# Reading a nanobody interface on a Tsi6 family immunity protein, swap by swap

The nanobody covers a patch of the target made from two helices and the loop leading into one of them. The patch is mixed: nonpolar side chains sit beside positively charged and small polar ones. The target is a Tsi6 family immunity protein from Capnocytophaga; immunity proteins protect bacteria from toxins. Every structure and every binding outcome here comes from computation, not from an experiment.

Target sequence: MYIPLERNLTRKYFRELLARAIELTEKEIEATPSLLIYKSILNQLYDINKRVVEEGRTFSNEEAHQRYTIGTIAIRYFDGYEGFEYADILTDISYGISKYSNIPES

Starting nanobody sequence: QVQLVEYGGGSVQAGGYLRLSCVASGSDDIIFVMGWYRQAPGKERELVASIDIQGTTLYADSVKGRFTISRDNAKNTVYLQMNSLKPEDTAVYYCAATDLGALGKQYWGQGTQVTVSS

The predicted pose of the binder on its target:
């Protein structure tokens, strides 16, 4: 069952949400391979996993916003779709990028 | 309505180069992602390269190191520099673009033929 990242603000839960977003995005690409937006999202999610999770790179909120657009995509591209878990997960990941190094593991 | 027009297709010999461009017009929203797809006869349309508004690129494995995508955000124009062309690059190349409108519309150009002869 999905819960917002802010209710379990841990590195472990961030990684779980990231893995879930990757899985969901891959399914969308499989279903509709001609859509650029999902390929863009997936590329960013892989980069977040590499830079933030694997390499431990620290981003300020401003730096994260400059490098990653998944939060903007979630709000604007999926606008008008209330309670859309996928969009909520993307928003959570965007929120967590700058916090990852400073929150507990679990 | 966003309209996409491709330029720069044509015929070249293997080892040659071409530069494609695609101009987007008619968008009231930010054009967020632009890219190139290609379709050879009897094959499915495949992504060649994409570039988002932040400049982040994605390439098909088959073109890495040979093709370079770039964009001019002020002109809403995307470019594909195609070097070291091979006969297997022969296809119709389509420009695609996504703006940040509701329900995630993606627009397509009419396509431009690229033919690489051995």
């Amino acid at each position: 069952m999905y819960i917002p990242l802010e209710r379990n603000l841990t590195r472990k839960y961030f990684r779980e949400l990231l893995a879930r977003a990757i899985e969901l995005t891959e399914k969308e690409i499989e279903a509709t391979p001609s859509l650029l937006i999902y390929k863009s999202i997936l590329n960013q999610l892989y980069d977040i996993n590499k830079r933030v999770v694997e390499e431990g790179r620290t981003f300020s909120n401003e730096e994260a916003h400059q490098r990653y657009t998944i939060g903007t995509i979630a709000i604007r591209y999926f606008d008008g779709y209330e309670g859309f878990e996928y969009a909520d997960i993307l928003t959570d990941i965007s929120y967590g990028i700058s916090k990852y190094s400073n929150i507990p593991e679990s | 309505q966003v309209q996409l027009v491709e330029y720069g297709g044509g015929s070249v010999q293997a080892g040659g180069y071409l530069r494609l461009s695609c101009v987007a017009s008619g968008s009231d929203d930010i054009i967020f992602v632009m890219g190139w797809y290609r379709q050879a006869p009897g094959k499915e349309r495949e992504l060649v390269a994409s570039i988002d508004i932040q400049g982040t690129t994605l390439y098909a494995d088959s073109v890495k190191g040979r093709f370079t995508i770039s964009r001019d955000n002020a002109k809403n124009t995307v470019y594909l520099q195609m070097n070291s062309l091979k006969p297997e690059d022969t296809a119709v190349y389509y420009c695609a673009a996504t703006d940040l409108g509701a329900l995630g519309k993606q627009y397509w150009g009419q396509g431009t033929q690229v033919t690489v002869s051995s």

Residues are counted straight along each chain, not by an antibody numbering scheme. On the target, the loop supplies P33, S34 and L35. The helix after it supplies L36, I37, K39, S40 and N43, and the other helix supplies R67, T69, T72, I73, R76 and Y77. On the binder, all three CDRs take part, and so do framework residues Y37, L47 and W108. Each design below is compared with the parent sequence, meaning the best design so far.

## V33I and T56I

This design makes two swaps, V33->I in CDR1 and T56->I in CDR2. Scored against the parent sequence, its predicted binding is judged better, so both swaps are carried forward. Binder V33 already packs against target L36, and I33 keeps that contact with a slightly larger nonpolar side chain. At 56, a light touch on N43 gives way to light touches on Q66, R67 and T69. The extra nonpolar surface probably helps, though the two swaps cannot be separated.

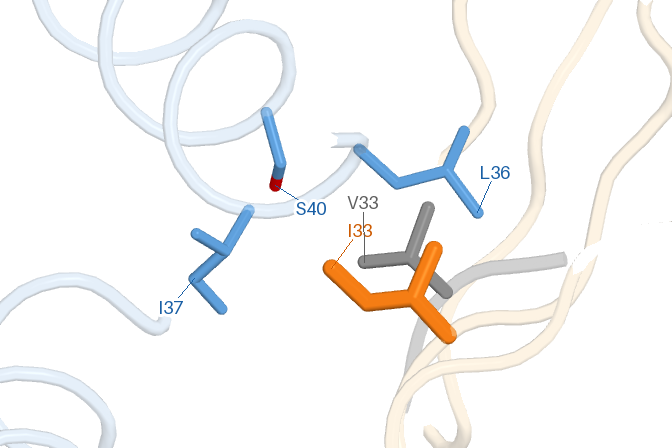
V33->I in close-up, with the old side chain gray, the new one orange, and target residues L36, I37 and S40 blue. Each close-up shows one of several predicted models, with close polar atoms joined by dashes; the text goes by what most predictions agree on, which may be fewer bonds.

## A96W

A96->W exchanges one of the smallest side chains for the largest, in CDR3. With this swap, predicted binding is expected to fall far below that of the parent sequence, which stays in place. A96 rests against target L36; for W96 the model finds no placement it can trust. A likely reason is size, since a bulky aromatic ring has to fit where a single methyl group sat.

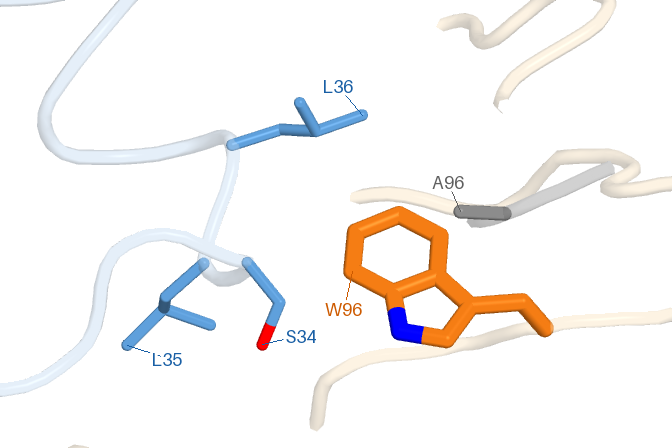
A96->W beside target residues S34, L35 and L36.

## Q54D

Q54->D sits in CDR2. The modelled prediction is that this binder will hold the target much less tightly than the parent sequence, so the swap is dropped. The side chain of Q54 hydrogen-bonds to the backbone of target H65 and packs against T69. No dependable pose emerges with D54. Aspartate is shorter than glutamine and negatively charged, so it may not be able to replace both contacts.

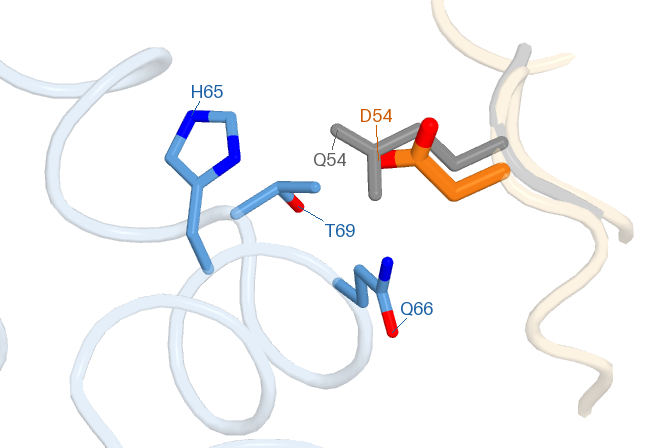
Q54->D beside target residues H65, Q66 and T69.

## T98L

T98->L puts a larger, fully nonpolar side chain in CDR3. Scored against the parent sequence, this design is predicted to bind better, and L98 is carried forward. The contact shifts: T98 packs on target Y77, while L98 packs on I37. Binder F32 gives up its own packing on I37 in the exchange. Leucine against isoleucine is a natural nonpolar match, which may explain the gain.

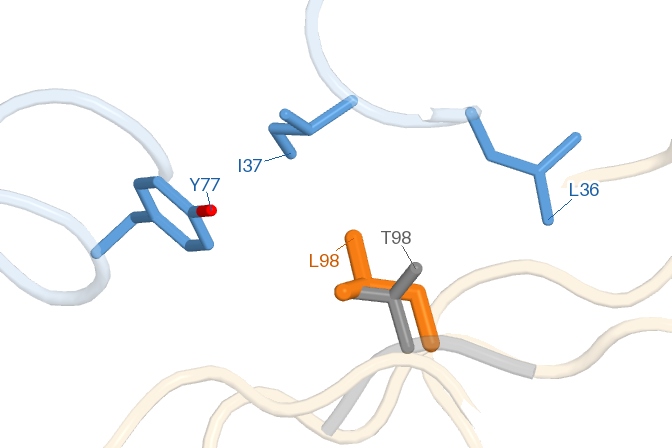
T98->L beside target residues L36, I37 and Y77.

## L103P and G104I

Two neighbors in CDR3 change together, L103->P and G104->I. Predicted binding is expected to decrease relative to the parent sequence, which is kept. Position 103 has no steady contact with the target before or after. G104 only grazes Y77, whereas I104 packs against it. The local contact therefore improves while the prediction gets worse, and the contacts do not explain why.

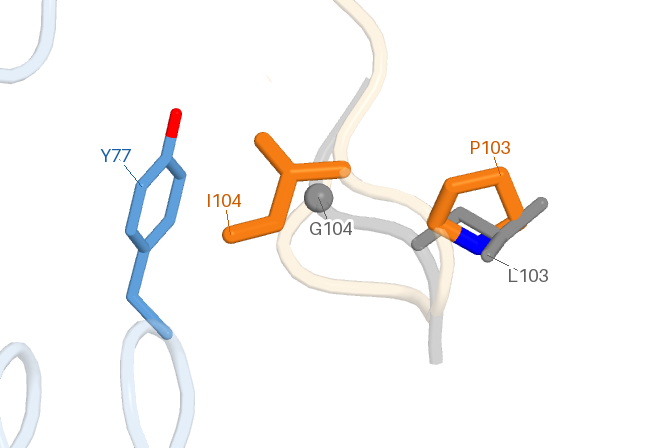
G104->I and L103->P beside target residue Y77.

## F32L, L103P and G104I

The same CDR3 pair returns, now with F32->L in CDR1. This binder is predicted to bind the target more tightly than the parent sequence, and all three swaps are carried forward. L32 still packs on target T69 and I73, as F32 did. I104 now packs on I73 and R76 as well as Y77, and the side chain of Y37 gains a hydrogen bond to the backbone of P33. Because the previous design differs only at 32, F32->L is what turns the CDR3 pair from a loss into a gain. The smaller leucine may leave I104 more room.

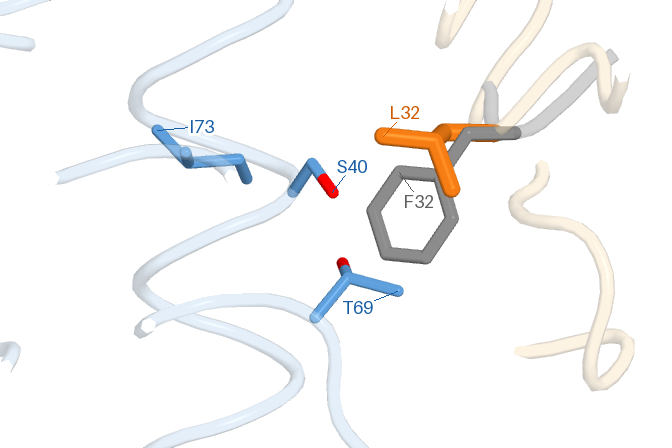
F32->L beside target residues S40, T69 and I73, with the old binder laid onto the new pose.

## I53D and L58A

Both swaps lie in CDR2: I53->D and L58->A. The design is scored against the parent sequence, and its predicted binding is judged better, so D53 and A58 are carried forward. Neither side chain at 53 makes steady contact with the target. L58 packs on target K39, and A58 only grazes it. Q54 also loses its hydrogen bond to the backbone of R67, and L100 its packing on T69. On contacts alone this looks like a loss, so the gain goes unexplained.

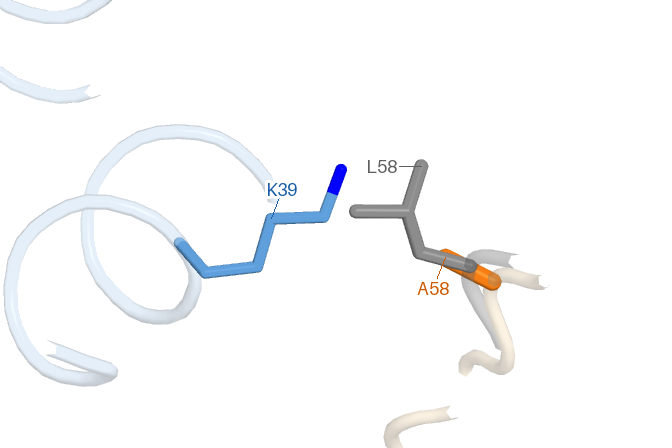
L58->A beside target residue K39.

## G35Y, L98I and G101S

This design changes G35->Y in CDR1 along with L98->I and G101->S in CDR3. Predicted binding is expected to drop far below the parent sequence, which remains. In the parent, G35 brushes target L36, L98 packs on L36 and I37, and the backbone of G101 hydrogen-bonds to R76. None of the new residues is placed reliably. The large ring of Y35, in a spot where glycine has no side chain at all, is a plausible cause, but the swaps were not tested apart.

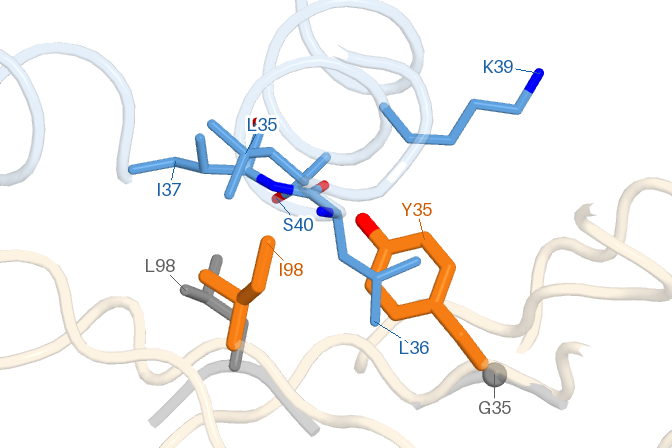
L98->I and G35->Y beside target residues L35, L36, I37, K39 and S40, with the variant laid onto the earlier design's pose.

## L32F and I104G

Here two positions return to their starting residues, L32->F and I104->G, while P103 stays. The computed outcome is that this binder will hold the target much less tightly than the parent sequence, which is retained. F32 adds packing on target I73, but G104 merely grazes R76 and Y77, where I104 had packed on both and on I73. The hydrogen bonds from Y37 to the backbone of P33 and from D52 to N43 also disappear. Losing the nonpolar side chain at 104 probably matters, since glycine has nothing to put in its place.

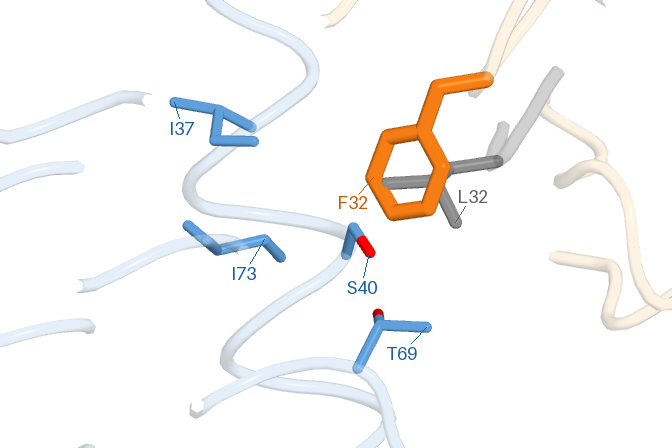
L32->F beside target residues I37, S40, T69 and I73.

## S50T and I56L

Two conservative CDR2 swaps come together, S50->T and I56->L. Scored against the parent sequence, the design's predicted binding is judged about equivalent, and the parent is kept. T50 grazes target L36 and K39 just as S50 did, and L56 packs on N43 just as I56 did. Isoleucine and leucine are equally large and both nonpolar, which fits the lack of change.

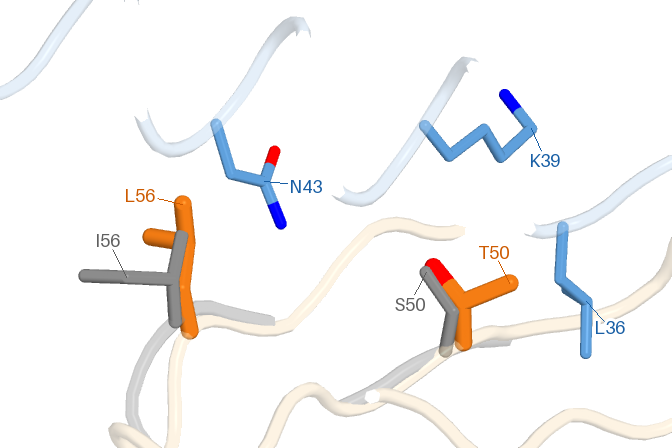
S50->T and I56->L beside target residues L36, K39 and N43.

## I33L, I56Q and G101N

One swap falls in each CDR: I33->L, I56->Q and G101->N. Predicted binding is expected to decrease sharply relative to the parent sequence, which stays. L33 keeps the packing on target L36, K39 and S40. Q56, however, only skims N43 and D47, and N101 loses the backbone hydrogen bond to R76. New packing by L32 on S40 and by L100 on T69 does not make up for this. The lost contacts at 56 and 101 are the likelier causes, though they cannot be told apart.

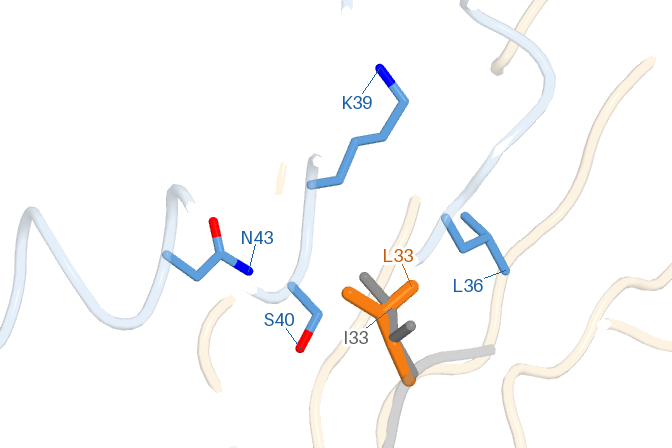
I33->L beside target residues L36, K39, S40 and N43.

## L98M and I104K

Both swaps are in CDR3, L98->M and I104->K. This binder is predicted to bind the target far less tightly than the parent sequence, so neither swap is kept. M98 still packs on target I37 but trades L36 for Y77. K104 keeps only Y77, losing I73 and R76. Lysine and R76 are both positively charged, so repulsion may contribute.

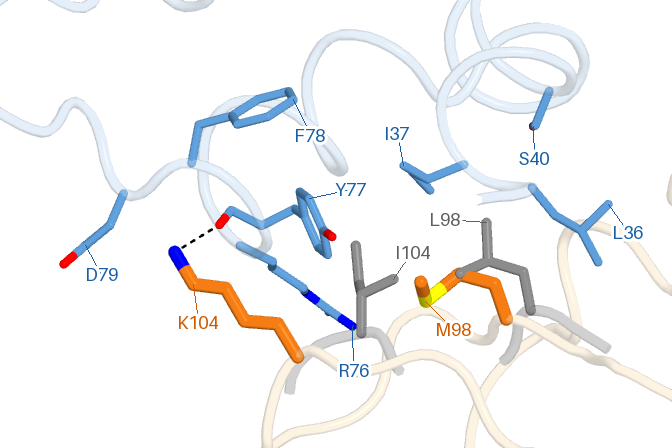
I104->K and L98->M beside target residues L36, I37, S40, R76, Y77, F78 and D79.

## I33M and A96W

I33->M in CDR1 joins A96->W, the CDR3 swap already seen alone. Scored against the parent sequence, its predicted binding is judged far worse, and the parent stands. I33 had packed on target L36, K39 and S40, and A96 had grazed L36; the model settles on no trustworthy position for either replacement. The bulk of W96 is again a reasonable suspect, and the effect of M33 cannot be read separately.

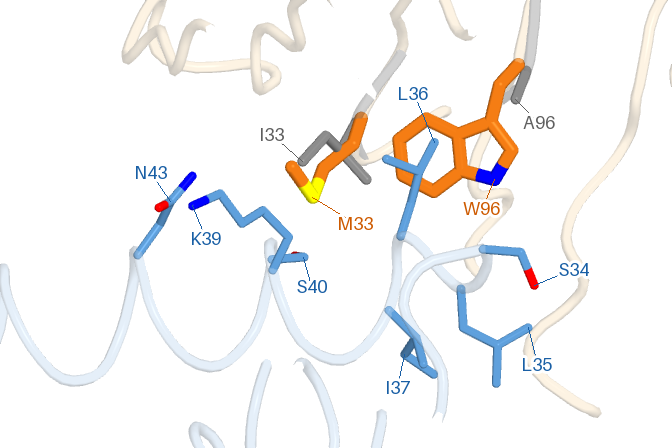
I33->M and A96->W beside target residues S34, L35, L36, I37, K39, S40 and N43, with the variant laid onto the earlier design's pose.

## A58R and A97G

A58->R in CDR2 is paired with A97->G in CDR3. Predicted binding is expected to fall well below the parent sequence, which is unchanged. A58 grazes target K39 and A97 grazes L36, and neither new residue has a reliable pose. Arginine and K39 carry the same positive charge, so repulsion is a likely contributor, though the part played by G97 is unknown.

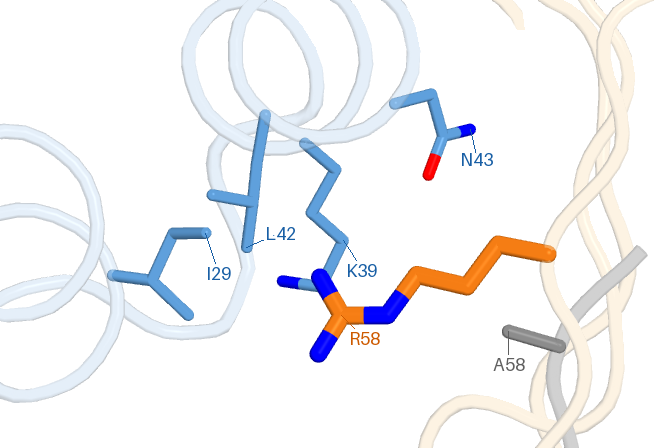
A58->R beside target residues I29, K39, L42 and N43.

## I33F, A58D and L100M

Again each CDR changes once: I33->F, A58->D and L100->M. The prediction is that this binder will hold the target much less tightly than the parent sequence, which is kept. The new contacts look attractive. F33 adds N43 to its packing, D58 forms a salt bridge with K39, and M100 packs on T69 and T72 while its backbone hydrogen-bonds to R76. Yet D52 loses its hydrogen bond to N43, and I56 its packing there. The larger F33 may crowd that corner.

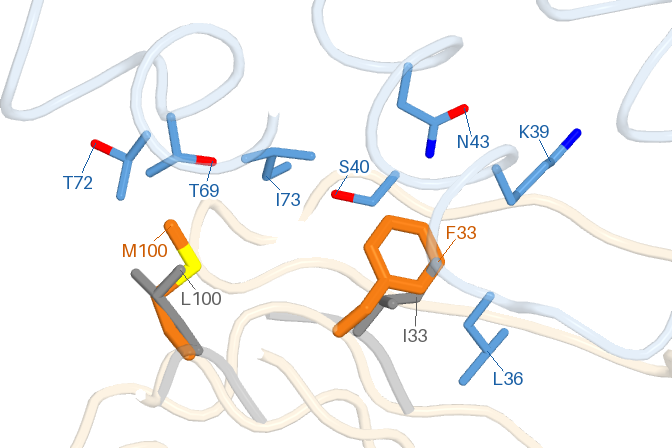
I33->F and L100->M beside target residues L36, K39, S40, N43, T69, T72 and I73.

## D29Q, D52G and Q54D

This design combines D29->Q in CDR1 with D52->G and Q54->D in CDR2. Scored against the parent sequence, its predicted binding is judged worse, so nothing is carried forward. D29 had grazed target R76, D52 had hydrogen-bonded to N43, and Q54 had grazed R67; the replacements make no steady contact. Glycine has no side chain to restore the bond to N43, which is the clearest loss, but the swaps act together.

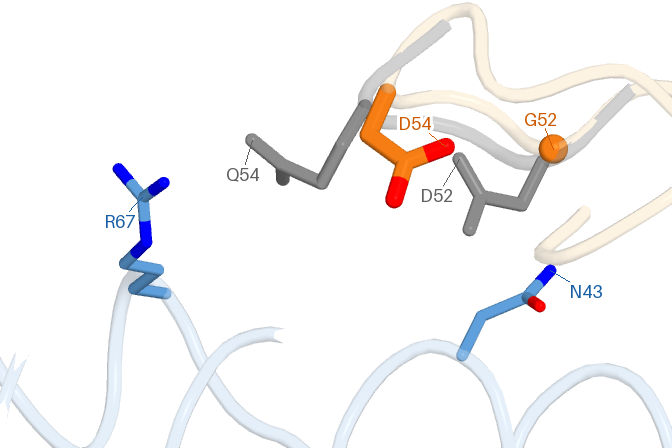
D52->G and Q54->D beside target residues N43 and R67.

## D52G, Q54Y and I56H

Three CDR2 positions change: D52->G, Q54->Y and I56->H. Predicted binding is expected to decrease greatly relative to the parent sequence, which remains. Y54 gains packing on target R67 and a side-chain hydrogen bond to its backbone, and H56 still packs on N43. What vanishes is the D52 hydrogen bond to N43. That loss, or the more polar histidine in place of I56, may outweigh the gains.

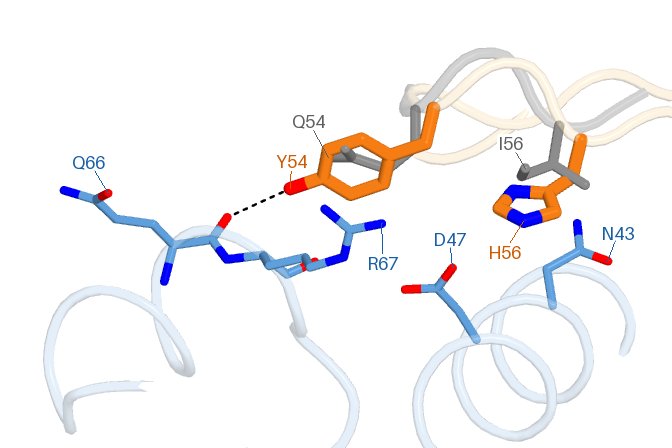
Q54->Y and I56->H beside target residues N43, D47, Q66 and R67.

## A58Y, L98I and G101Y

A58->Y in CDR2 comes with L98->I and G101->Y in CDR3. This binder is predicted to bind the target far less tightly than the parent sequence, so the parent stays. Y58 packs on target K39, and I98 keeps L36 and I37. Y101 only grazes R76, without the backbone hydrogen bond that G101 made. The bulk of the two tyrosines may be to blame, but the contacts do not settle which swap matters.

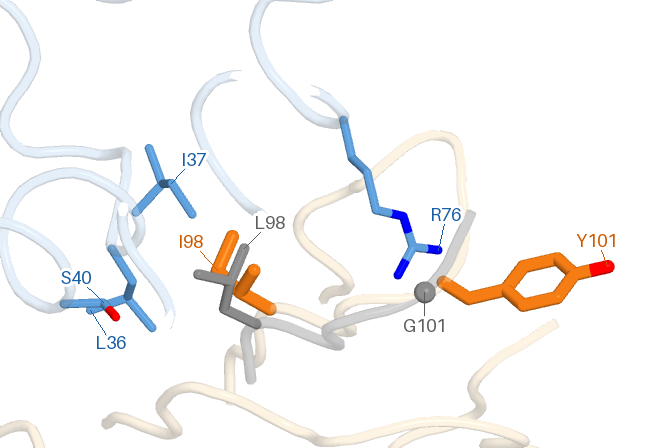
L98->I and G101->Y beside target residues L36, I37, S40 and R76.

## I33D, L98I and I104Q

The swaps here are I33->D in CDR1 and L98->I and I104->Q in CDR3. Scored against the parent sequence, the design's predicted binding is judged far worse, and the parent is kept. D33 hydrogen-bonds to target S40 but no longer packs on K39. Q104 hydrogen-bonds to the backbone of Y77 but loses I73 and R76. The bonds from Y37 to the backbone of P33 and from D52 to N43 also go. Polar groups where nonpolar ones had packed are a likely cost.

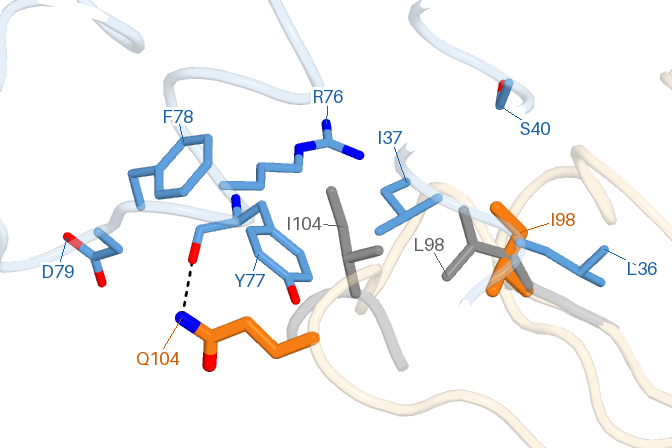
I104->Q and L98->I beside target residues L36, I37, S40, R76, Y77, F78 and D79, with the old binder laid onto the new pose.

## The best design

The best design overall is the one reached with I53->D and L58->A. It also carries V33->I, T56->I, T98->L, F32->L, L103->P and G104->I, and it is predicted to bind far better than the starting nanobody.

Best nanobody sequence: QVQLVEYGGGSVQAGGYLRLSCVASGSDDIILIMGWYRQAPGKERELVASIDDQGITAYADSVKGRFTISRDNAKNTVYLQMNSLKPEDTAVYYCAALDLGAPIKQYWGQGTQVTVSS

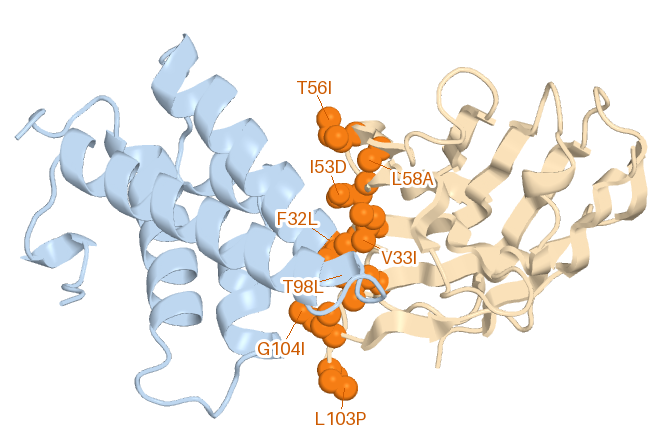
The whole complex, with the target pale blue, the binder pale orange, and the side chains that differ from the start as orange spheres.

## What this target wants from a binder

The predictions favor a nonpolar core on the binder. L98 suits target L36 and I37, and the gain from T98->L came from a single swap. I33 suits L36, K39 and S40; leucine, methionine, phenylalanine and aspartate there all appeared in losing designs, though always with other swaps. I104 suits I73, R76 and Y77, but only the design with L32 beside it gained. Glycine, lysine and glutamine at 104 all fared badly in combination. At 56, isoleucine and leucine look interchangeable over N43, while more polar glutamine and histidine came with losses.

Around that core, the predictions favor small residues at certain points. A96 should stay small, since tryptophan failed alone and again in company. G101, whose backbone bonds to R76, and A58, next to K39, are best left alone, although their replacements were never tested singly. A positive charge near K39 or R76 looks risky.

A few polar contacts also seem worth protecting. D52 bonds to N43, and both designs with glycine there lost. Q54->D failed alone in an earlier parent. Y37 and Q106 reach the backbone of the target's loop and the start of its helix, and W108 packs on S34; none of these three was varied, so their importance is inferred only from their contacts.

The broadest lesson is to distrust a single attractive new contact. A salt bridge to K39 came with a large predicted loss, and the best design gave up packing on that same residue.